User: This site mixes hydrophobic side chains with charged and polar ones, so a binder must cover greasy surface without stranding groups that need water or a partner. The target is a DUF6471 domain-containing protein from Aliarcobacter skirrowii, possibly just one domain of it, and the binder is a nanobody.

Target sequence: MIIYDTLPRNIVKSNMKLRGISSKQMVELLKLKGIEMDVKSFNNKMYRGSFSAVFFIKCLKAMNVKSIELDIFDEESFV

Starting nanobody: DVQLVESGGGLVQPGGSLRLSCAASESIVSKNDMAWYRQGPGEQRELVAVILTNGFTNYADSVKGRFTISRDNAKNMVYLLMSNLRPEDTAVYYCNRPGKEPWGQGTQVTVSS

Computed backbone of the complex, before any changes:
């Protein structure tokens, strides 16, 4: 239960770190996917994890993430 | 002062190619994320492509696979290579730093038979 609550934001944040993309830059990229927001709003969404599946997918597409492997985020890998 | 001068637009047939250029004031291109925008008749200006300071690029879905953004930091230039052009790509094209003023005058691209 708790793992699923944090998994979407952890996937977004880890992909940003891997690509060296800041929250400010992420907001710029999200505009390409039709999402207008400021950096504070983006950071709040990442802090609270309260965002839609559509928003999640657009974040991944904005970073050109082609696939995610859910197995690398299972509890056994991070315990 | 920030100056942005777009060039390379023109009249082209569908399926054709153009390369747009953006000449910017010294150091603007190397120190900023840069983007291309376009504005068609009666439309709002829309974001077309972004190139980040770390070299990462991304595109609006409508142009992905057909347009390529690039930059030359030494020349303070940003480029947009446009291929397989469609009538829907007809617009005035602008370069800028995302969310910043001023804007240049833009360069007109017209795709028509």
């Amino acid at each position: 239960m708790i793992i699923y609550d944090t998994l979407p934001r952890n996937i977004v944040k880890s992909n940003m770190k891997l690509r060296g993309i800041s929250s400010k830059q992420m907001v710029e990229l999200l505009k390409l996917k039709g999402i207008e927001m400021d950096v504070k709003s983006f950071n709040n969404k990442m802090y609270r994890g309260s965002f839609s599946a559509v928003f999640f997918i657009k974040c991944l597409k904005a970073m050109n993430v082609k696939s995610i492997e859910l197995d690398i985020f299972d509890e056994e890998s991070f315990v | 002062d920030v100056q942005l001068v777009e060039s390379g637009g023109g009249l082209v047939q569908p399926g054709g190619s153009l390369r747009l250029s953006c000449a910017a004031s010294e150091s603007i291109v190397s120190k900023n994320d840069m983007a291309w925008y376009r504005q068609g008749p009666g439309e709002q200006r829309e974001l077309v492509a972004v190139i980040l300071t770390n070299g990462f690029t991304n595109y609006a879905d409508s142009v992905k696979g057909r347009f390529t953004i690039s930059r030359d930091n030494a020349k303070n230039m940003v480029y947009l290579l446009m291929s397989n052009l469609r009538p829907e790509d007809t617009a005035v094209y602008y370069c800028n730093r995302p969310g910043k003023e001023p804007w240049g005058q833009g360069t007109q691209v017209t795709v028509s038979s």

How do they meet?

Model: Mainly through the nanobody's CDR2 loop, with help from CDR1, CDR3 and the framework, against a largely helical target surface. All structures and binding effects here are computed, not measured, and may be mistaken. Numbering is sequential along each chain, and substitutions are always in the binder.

User: What happens with asparagine 54 to leucine, phenylalanine 56 to tyrosine and tyrosine 59 to asparagine, all in CDR2?

Model: This variant is predicted to be strongly deleterious. In the parent sequence, Asn54 hydrogen-bonds to the target backbone at Arg19 and Gly20, Phe56 rests on target Ile21, Leu29 and Met63, and Tyr59's backbone bonds to target Lys33. Leucine's side chain cannot hydrogen-bond, which may matter, but the variant has no reliable pose to inspect.

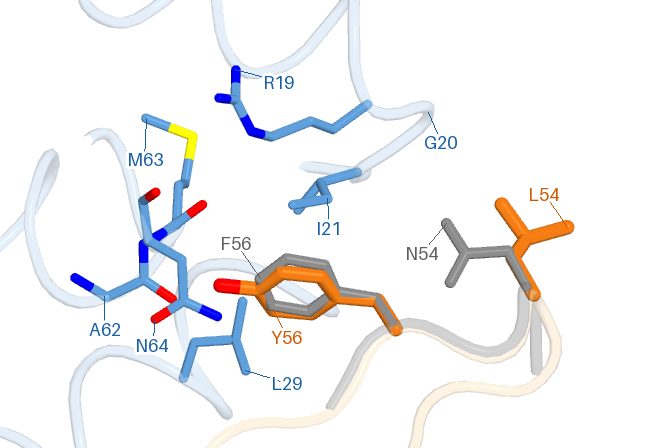
Asparagine 54 to leucine and phenylalanine 56 to tyrosine, overlaid on the parent pose near target Arg19, Gly20 and Ile21, with old side chains gray, new ones orange and target residues blue. In every panel, a dashed line is a polar contact in that particular model; a bond that most other predictions lack is treated as absent in the text.

User: And aspartate 33 to histidine in CDR1, with asparagine 58 to tyrosine and tyrosine 59 to leucine?

Model: These are predicted to be very damaging. Binder Asp33 hydrogen-bonds to target Gln25, though close to the like-charged Glu28, and Asn58 bonds to the target backbone at Lys61 and Ala62. Rings may fit these polar contacts poorly, but the new placement is uncertain.

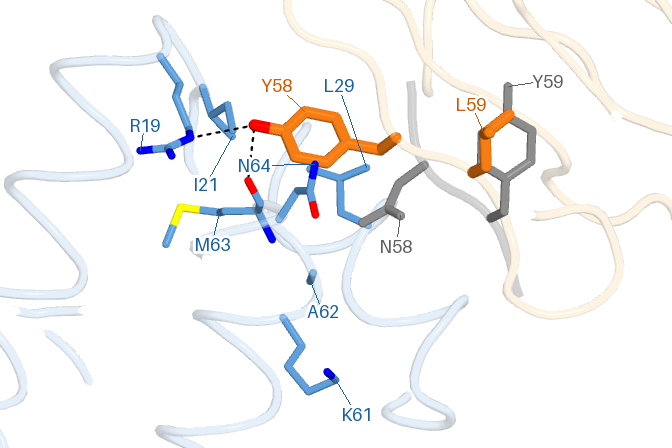
Asparagine 58 to tyrosine and tyrosine 59 to leucine, with target Lys61 and Ala62.

User: What about aspartate 33 to tyrosine with asparagine 54 to glutamate?

Model: The pair is predicted to be highly deleterious, and no dependable pose emerges. Tyrosine removes a charge beside target Glu28, but glutamate lacks the amide hydrogens that Asn54 can offer the target backbone.

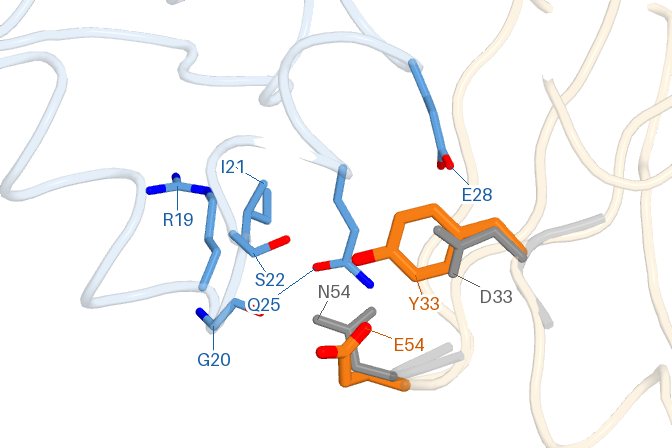
Aspartate 33 to tyrosine and asparagine 54 to glutamate, overlaid on the parent pose near target Gly20, Gln25 and Glu28.

User: Threonine 53 to serine, phenylalanine 56 to tyrosine and tyrosine 59 to leucine?

Model: Together they are predicted to be severely damaging. Serine could in principle keep Thr53's hydrogen bond to target Gln25, while tyrosine brings a hydroxyl to Phe56's hydrophobic contact. With the binding arrangement unresolved, the cause stays open.

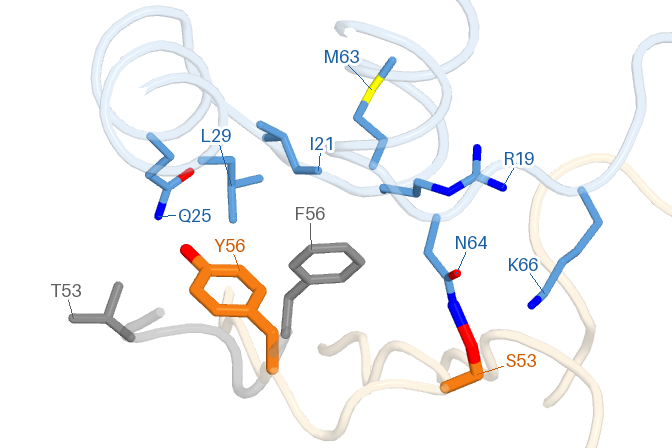
Threonine 53 to serine and phenylalanine 56 to tyrosine, with target Ile21, Gln25 and Met63.

User: How does valine 50 to leucine, in CDR2, fare with asparagine 58 to lysine?

Model: It is predicted to be strongly deleterious, with no trustworthy pose. Val50 touches target Leu29 and Leu32, and leucine keeps that hydrophobic character. Lysine may give up Asn58's backbone bonds while bringing positive charge near target Lys61.

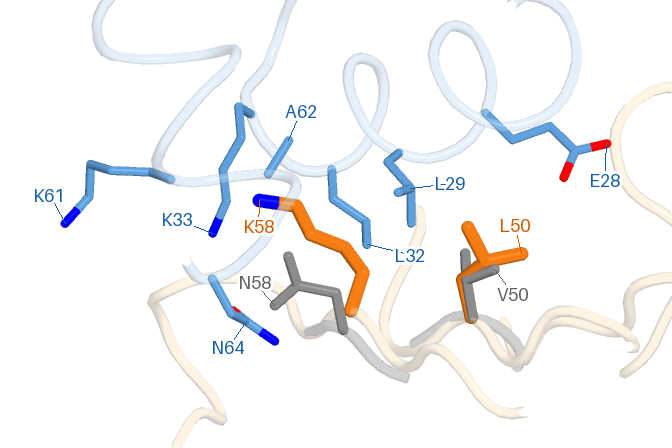
Valine 50 to leucine and asparagine 58 to lysine, overlaid on the parent pose near target Leu29, Leu32 and Lys61.

User: And aspartate 33 to glutamine with phenylalanine 56 to tryptophan?

Model: This combination is predicted to be very damaging. Glutamine could still bond to target Gln25, whereas tryptophan might crowd the space Phe56 occupies. The model cannot place the variant reliably, so that is conjecture.

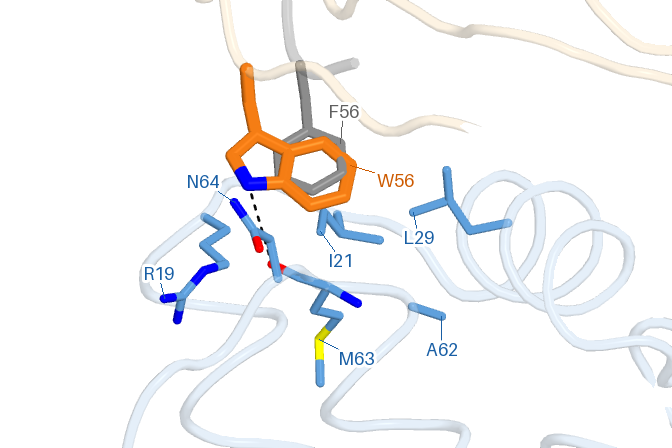
Phenylalanine 56 to tryptophan, with target Ile21, Leu29 and Met63.

User: What of aspartate 33 to arginine, asparagine 54 to aspartate and phenylalanine 56 to methionine?

Model: The trio is predicted to be highly deleterious. Arginine could complement target Glu28, but no convincing complex forms. Losing both Asn54's amide and Phe56's ring may outweigh any attraction.

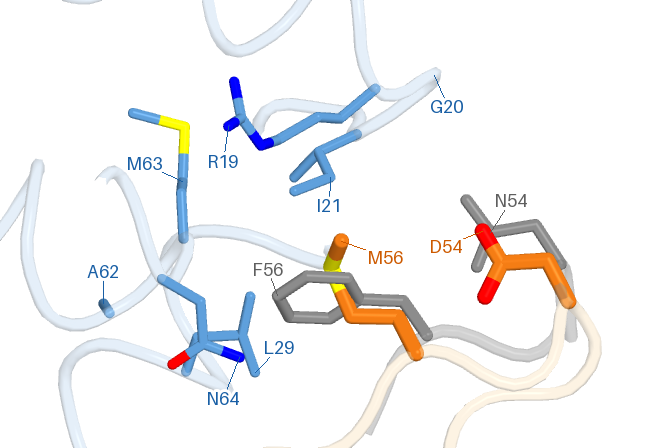
Asparagine 54 to aspartate and phenylalanine 56 to methionine, with target Arg19, Ile21 and Met63.

User: Valine 50 to tyrosine with asparagine 54 to aspartate?

Model: This variant is predicted to be strongly beneficial and becomes the parent sequence. Tyr50 keeps valine's contact with target Leu29 and Leu32 and adds a hydrogen bond to the target's Ala62 backbone, so the ring and its polar tip both appear useful. Position 54 trades its former backbone partners for a bond to target Asn64.

The pose also shifts. Framework Tyr37 now bonds to target Glu28, while binder Leu52 reaches target Met63 and binder Pro98 meets target Leu29. Binder Asp33 and Leu52 lose their hold on target Gln25, and framework Leu47 leaves target Lys31. The gain belongs to the pair, since neither substitution appears alone.

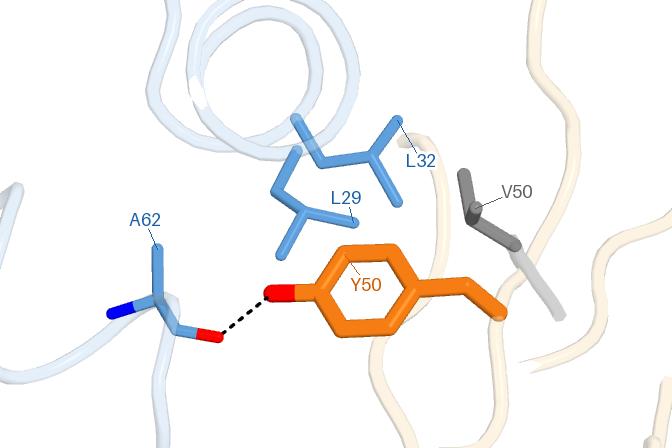
Valine 50 to tyrosine, with target Leu29, Leu32 and Ala62.

User: From there, what about tyrosine 50 to lysine, asparagine 58 to isoleucine and tyrosine 59 to methionine?

Model: They are predicted to be severely damaging, leaving the pose in doubt. Binder Asn58 now lies against target Leu32, which Tyr59 only grazes. Replacing Tyr50's ring with a charged chain beside two target leucines is a plausible cost.

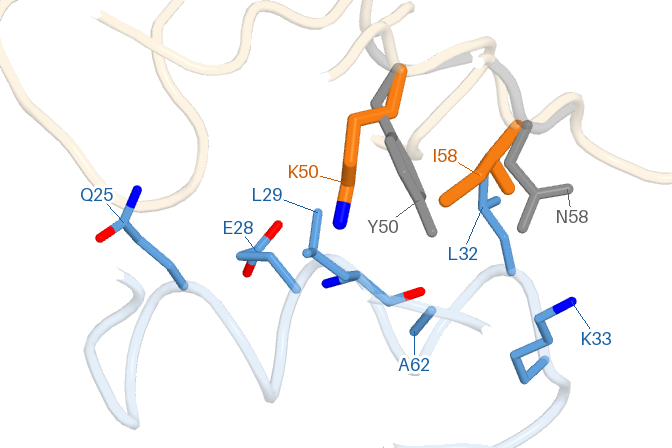
Tyrosine 50 to lysine and asparagine 58 to isoleucine, overlaid on the parent pose near target Leu29, Leu32 and Ala62.

User: And aspartate 33 to isoleucine, with proline 98 to leucine and glycine 99 to aspartate in CDR3?

Model: This set is predicted to be advantageous, and all three carry forward into the new parent sequence. Binder Asp33 only skims target Ile21 and Gln25, whereas Ile33 settles against target Ile21 and Leu29. Leu98 extends proline's contact with target Leu29 to Gln25 and Glu28, and binder Leu52 also picks up Leu29. Where glycine hardly reaches the target, Asp99 makes a backbone hydrogen bond to Lys24 and rests against Glu28. Better hydrophobic coverage may outweigh having those two acids close together.

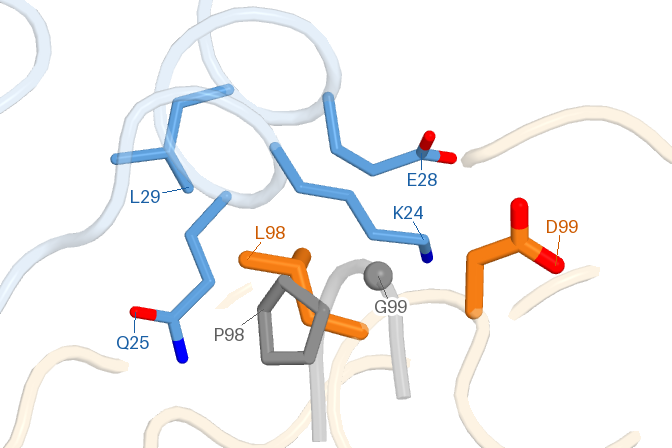
Proline 98 to leucine and glycine 99 to aspartate, with target Lys24, Gln25, Glu28 and Leu29.

User: What happens with aspartate 54 to asparagine and leucine 98 to proline?

Model: These two reversions are predicted to be strongly deleterious. They put at risk Asp54's bond to target Asn64 and Leu98's broad contact with the target helix, though no reliable pose shows what is lost.

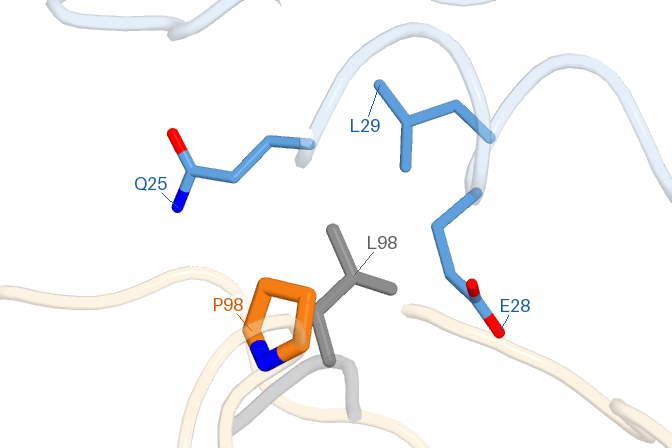
Leucine 98 to proline, overlaid on the parent pose near target Gln25, Glu28 and Leu29.

User: Aspartate 54 to tryptophan with tyrosine 59 to lysine?

Model: The result is predicted to be very damaging, and the docking is uncertain. Tyr59 has little direct contact to lose, so suspicion falls on the bulky indole replacing Asp54, a small hydrogen-bond acceptor for target Asn64.

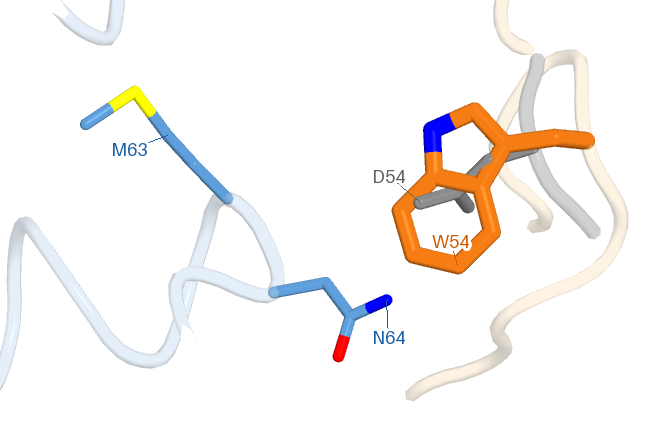
Aspartate 54 to tryptophan, overlaid on the parent pose near target Met63 and Asn64.

User: What about tyrosine 50 to valine with aspartate 54 to asparagine?

Model: Restoring these starting residues is predicted to be highly deleterious. Val50 still touches target Leu29 and Leu32 but cannot bond to the Ala62 backbone, and Asn54 only brushes target Asn64. This suggests that the two hydrogen bonds, or the larger ring, still matter alongside the altered CDR1 and CDR3.

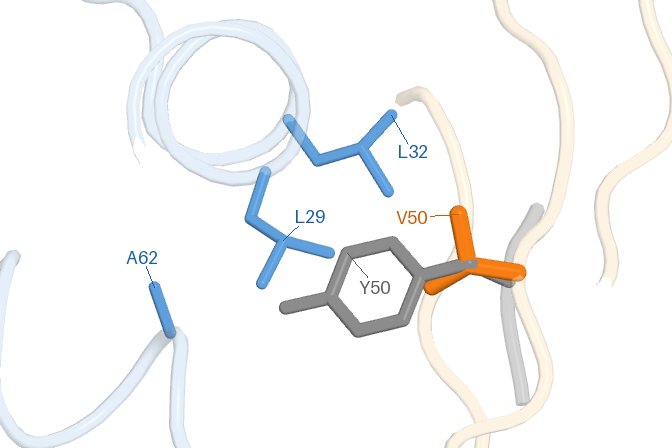
Tyrosine 50 to valine, with target Leu29, Leu32 and Ala62.

User: And isoleucine 33 to aspartate, tyrosine 50 to valine and asparagine 58 to glycine?

Model: This variant is predicted to be severely damaging. Binder Asp33 loses target Leu29 and scarcely meets Ile21, Val50 forfeits the bond to target Ala62, and Gly58 hardly reaches target Leu32. Binder Leu52 also leaves Leu29, so the hydrophobic patch appears less well covered.

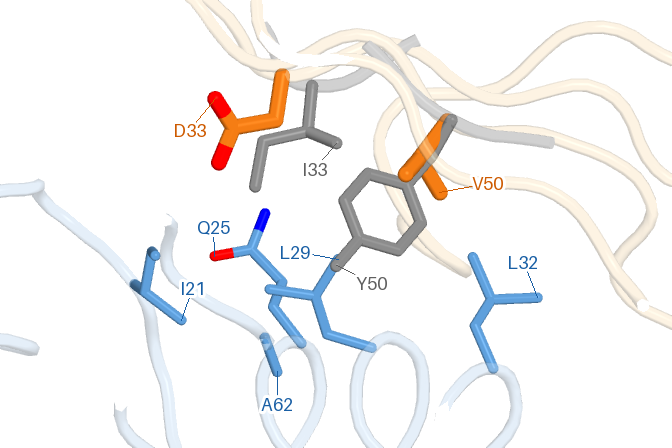
Isoleucine 33 to aspartate and tyrosine 50 to valine, with target Ile21, Leu29 and Ala62.

User: How about tyrosine 59 to methionine with leucine 98 to tyrosine?

Model: Both together are predicted to be strongly deleterious. A rigid ring may not fit where Leu98 nestles among target Gln25, Glu28 and Leu29, or Tyr59 may support the binder's own fold. Without a credible pose, these explanations cannot be separated.

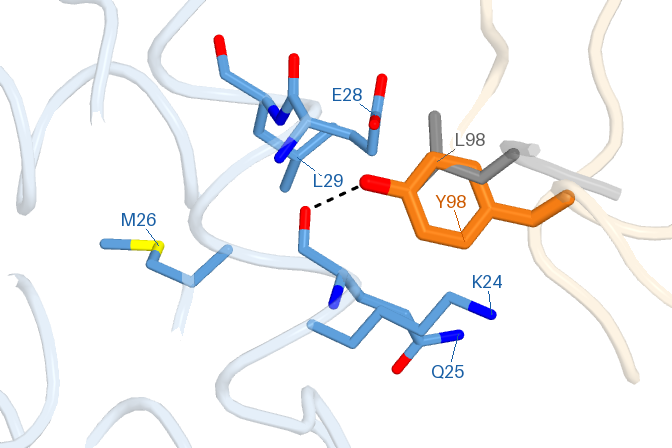
Leucine 98 to tyrosine, with target Gln25, Glu28 and Leu29.

User: Phenylalanine 56 to asparagine, tyrosine 59 to leucine and aspartate 99 to histidine?

Model: These substitutions are predicted to be very damaging. Positions 56 and 59 keep their respective contacts with target Asn64 and, faintly, Leu32, but His99 loses the backbone bond to target Lys24 and only grazes Glu28. Binder Leu52 slips from target Leu29 toward Asn64, and binder Asn58 takes over Asp54's bond to Asn64. Removing the like-charge pairing apparently does not compensate.

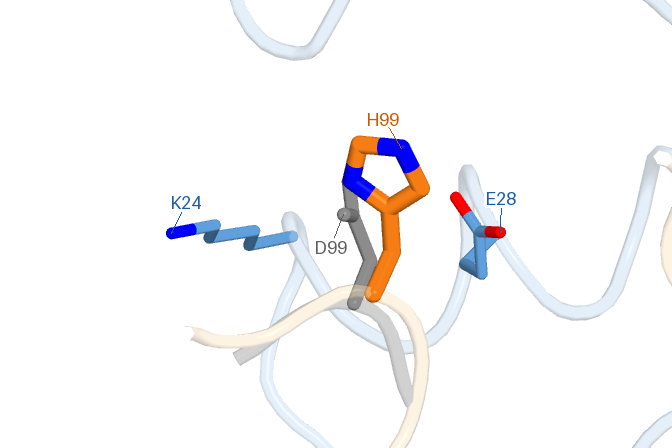
Aspartate 99 to histidine, with target Lys24 and Glu28.

User: And leucine 52 to proline, in CDR2, with aspartate 99 to tyrosine?

Model: That pair is predicted to be highly deleterious, with no settled pose. Leu52 covers target Leu29 and Met63, and proline has less reach and may distort the loop. Tyrosine could also disturb Asp99's fit against target Lys24 and Glu28.

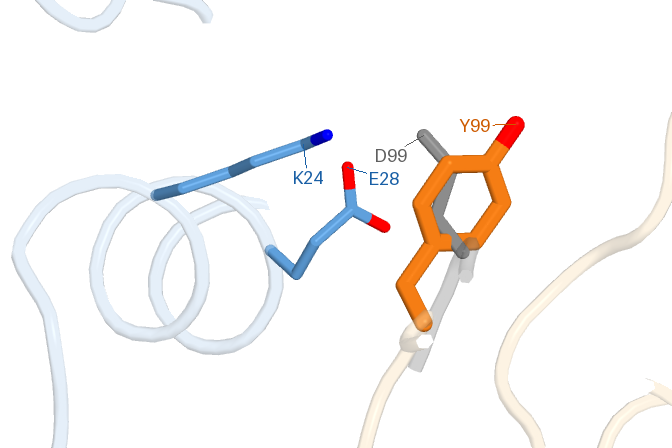
Aspartate 99 to tyrosine, with target Lys24 and Glu28.

User: What about tyrosine 50 to valine, leucine 52 to asparagine and phenylalanine 56 to leucine?

Model: The combination is predicted to be severely damaging. Val50 lacks the bond to target Ala62, and Asn52 abandons target Leu29 and Met63 to bond with Asn64, which Leu56 still touches. Binder Asn58 replaces Asp54 as another partner for Asn64. Binder Ile33 loses target Leu29, and Asp99 loses target Lys24. New polar contacts seem a poor exchange for the hydrophobic packing.

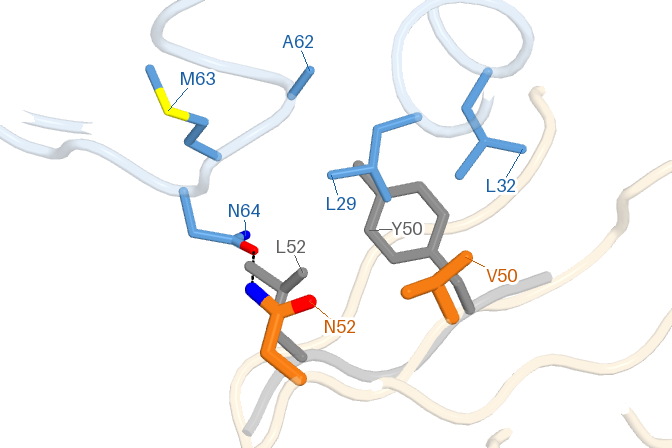
Tyrosine 50 to valine and leucine 52 to asparagine, with target Leu29, Ala62, Met63 and Asn64.

User: And tyrosine 59 to leucine, leucine 98 to tyrosine and aspartate 99 to asparagine?

Model: This variant is predicted to be strongly deleterious and cannot be positioned with confidence. Asparagine could keep the backbone bond to target Lys24 while removing the charge beside Glu28, but tyrosine at 98 may again be too bulky.

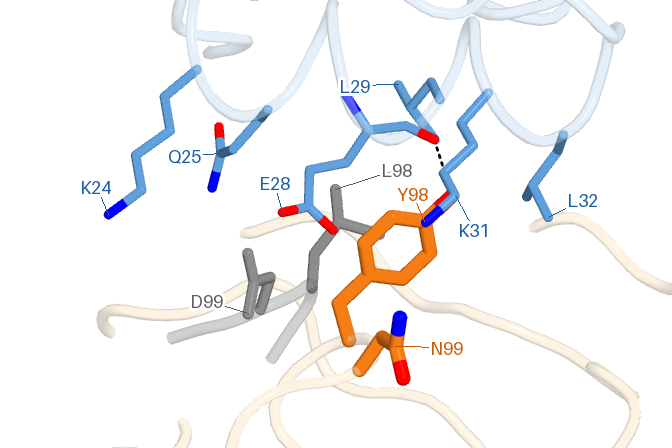
Leucine 98 to tyrosine and aspartate 99 to asparagine, with target Lys24, Glu28 and Leu29.

User: Which design is best overall?

Model: The one carrying Ile33, Tyr50, Asp54, Leu98 and Asp99. It is predicted to be far better than the start, with a confidently modelled interface.

Final nanobody: DVQLVESGGGLVQPGGSLRLSCAASESIVSKNIMAWYRQGPGEQRELVAYILTDGFTNYADSVKGRFTISRDNAKNMVYLLMSNLRPEDTAVYYCNRLDKEPWGQGTQVTVSS

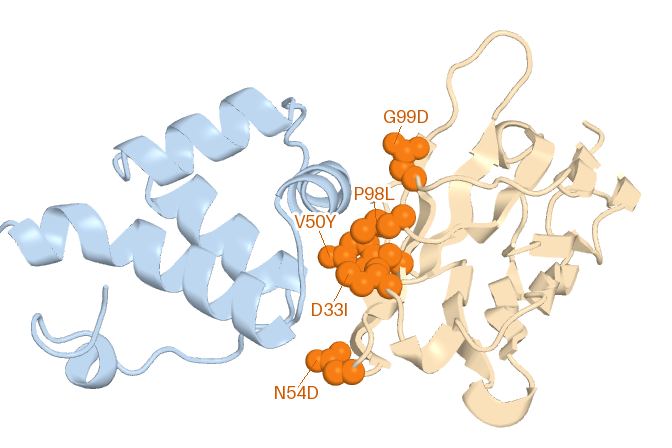
The whole final complex, with the target pale blue, the binder pale orange and side chains that differ from the start as orange spheres.

User: What does this target want from a binder?

Model: The predictions favor hydrophobic cover centered on target Leu29 and extending to Ile21, Leu32 and Met63. Aliphatic side chains at binder positions 33, 52 and 98 supply it, along with framework Leu47 and a tyrosine at 50 that also bonds to the target's Ala62 backbone.

Around that core, they favor hydrogen bonds from binder Asp54 to target Asn64, from Tyr37 to target Glu28, and from Asp99's backbone to target Lys24. Binder Phe56 and Asn58 add contact with target Asn64 and Leu32, respectively.

They disfavor variants that shrink position 50, put charged or polar groups on the hydrophobic patch, or place large rings at 54, 98 or 99. Variants replacing Tyr59 also fare badly, despite its slight final contact. Because every variant combines substitutions, these preferences are inferences from groups of changes.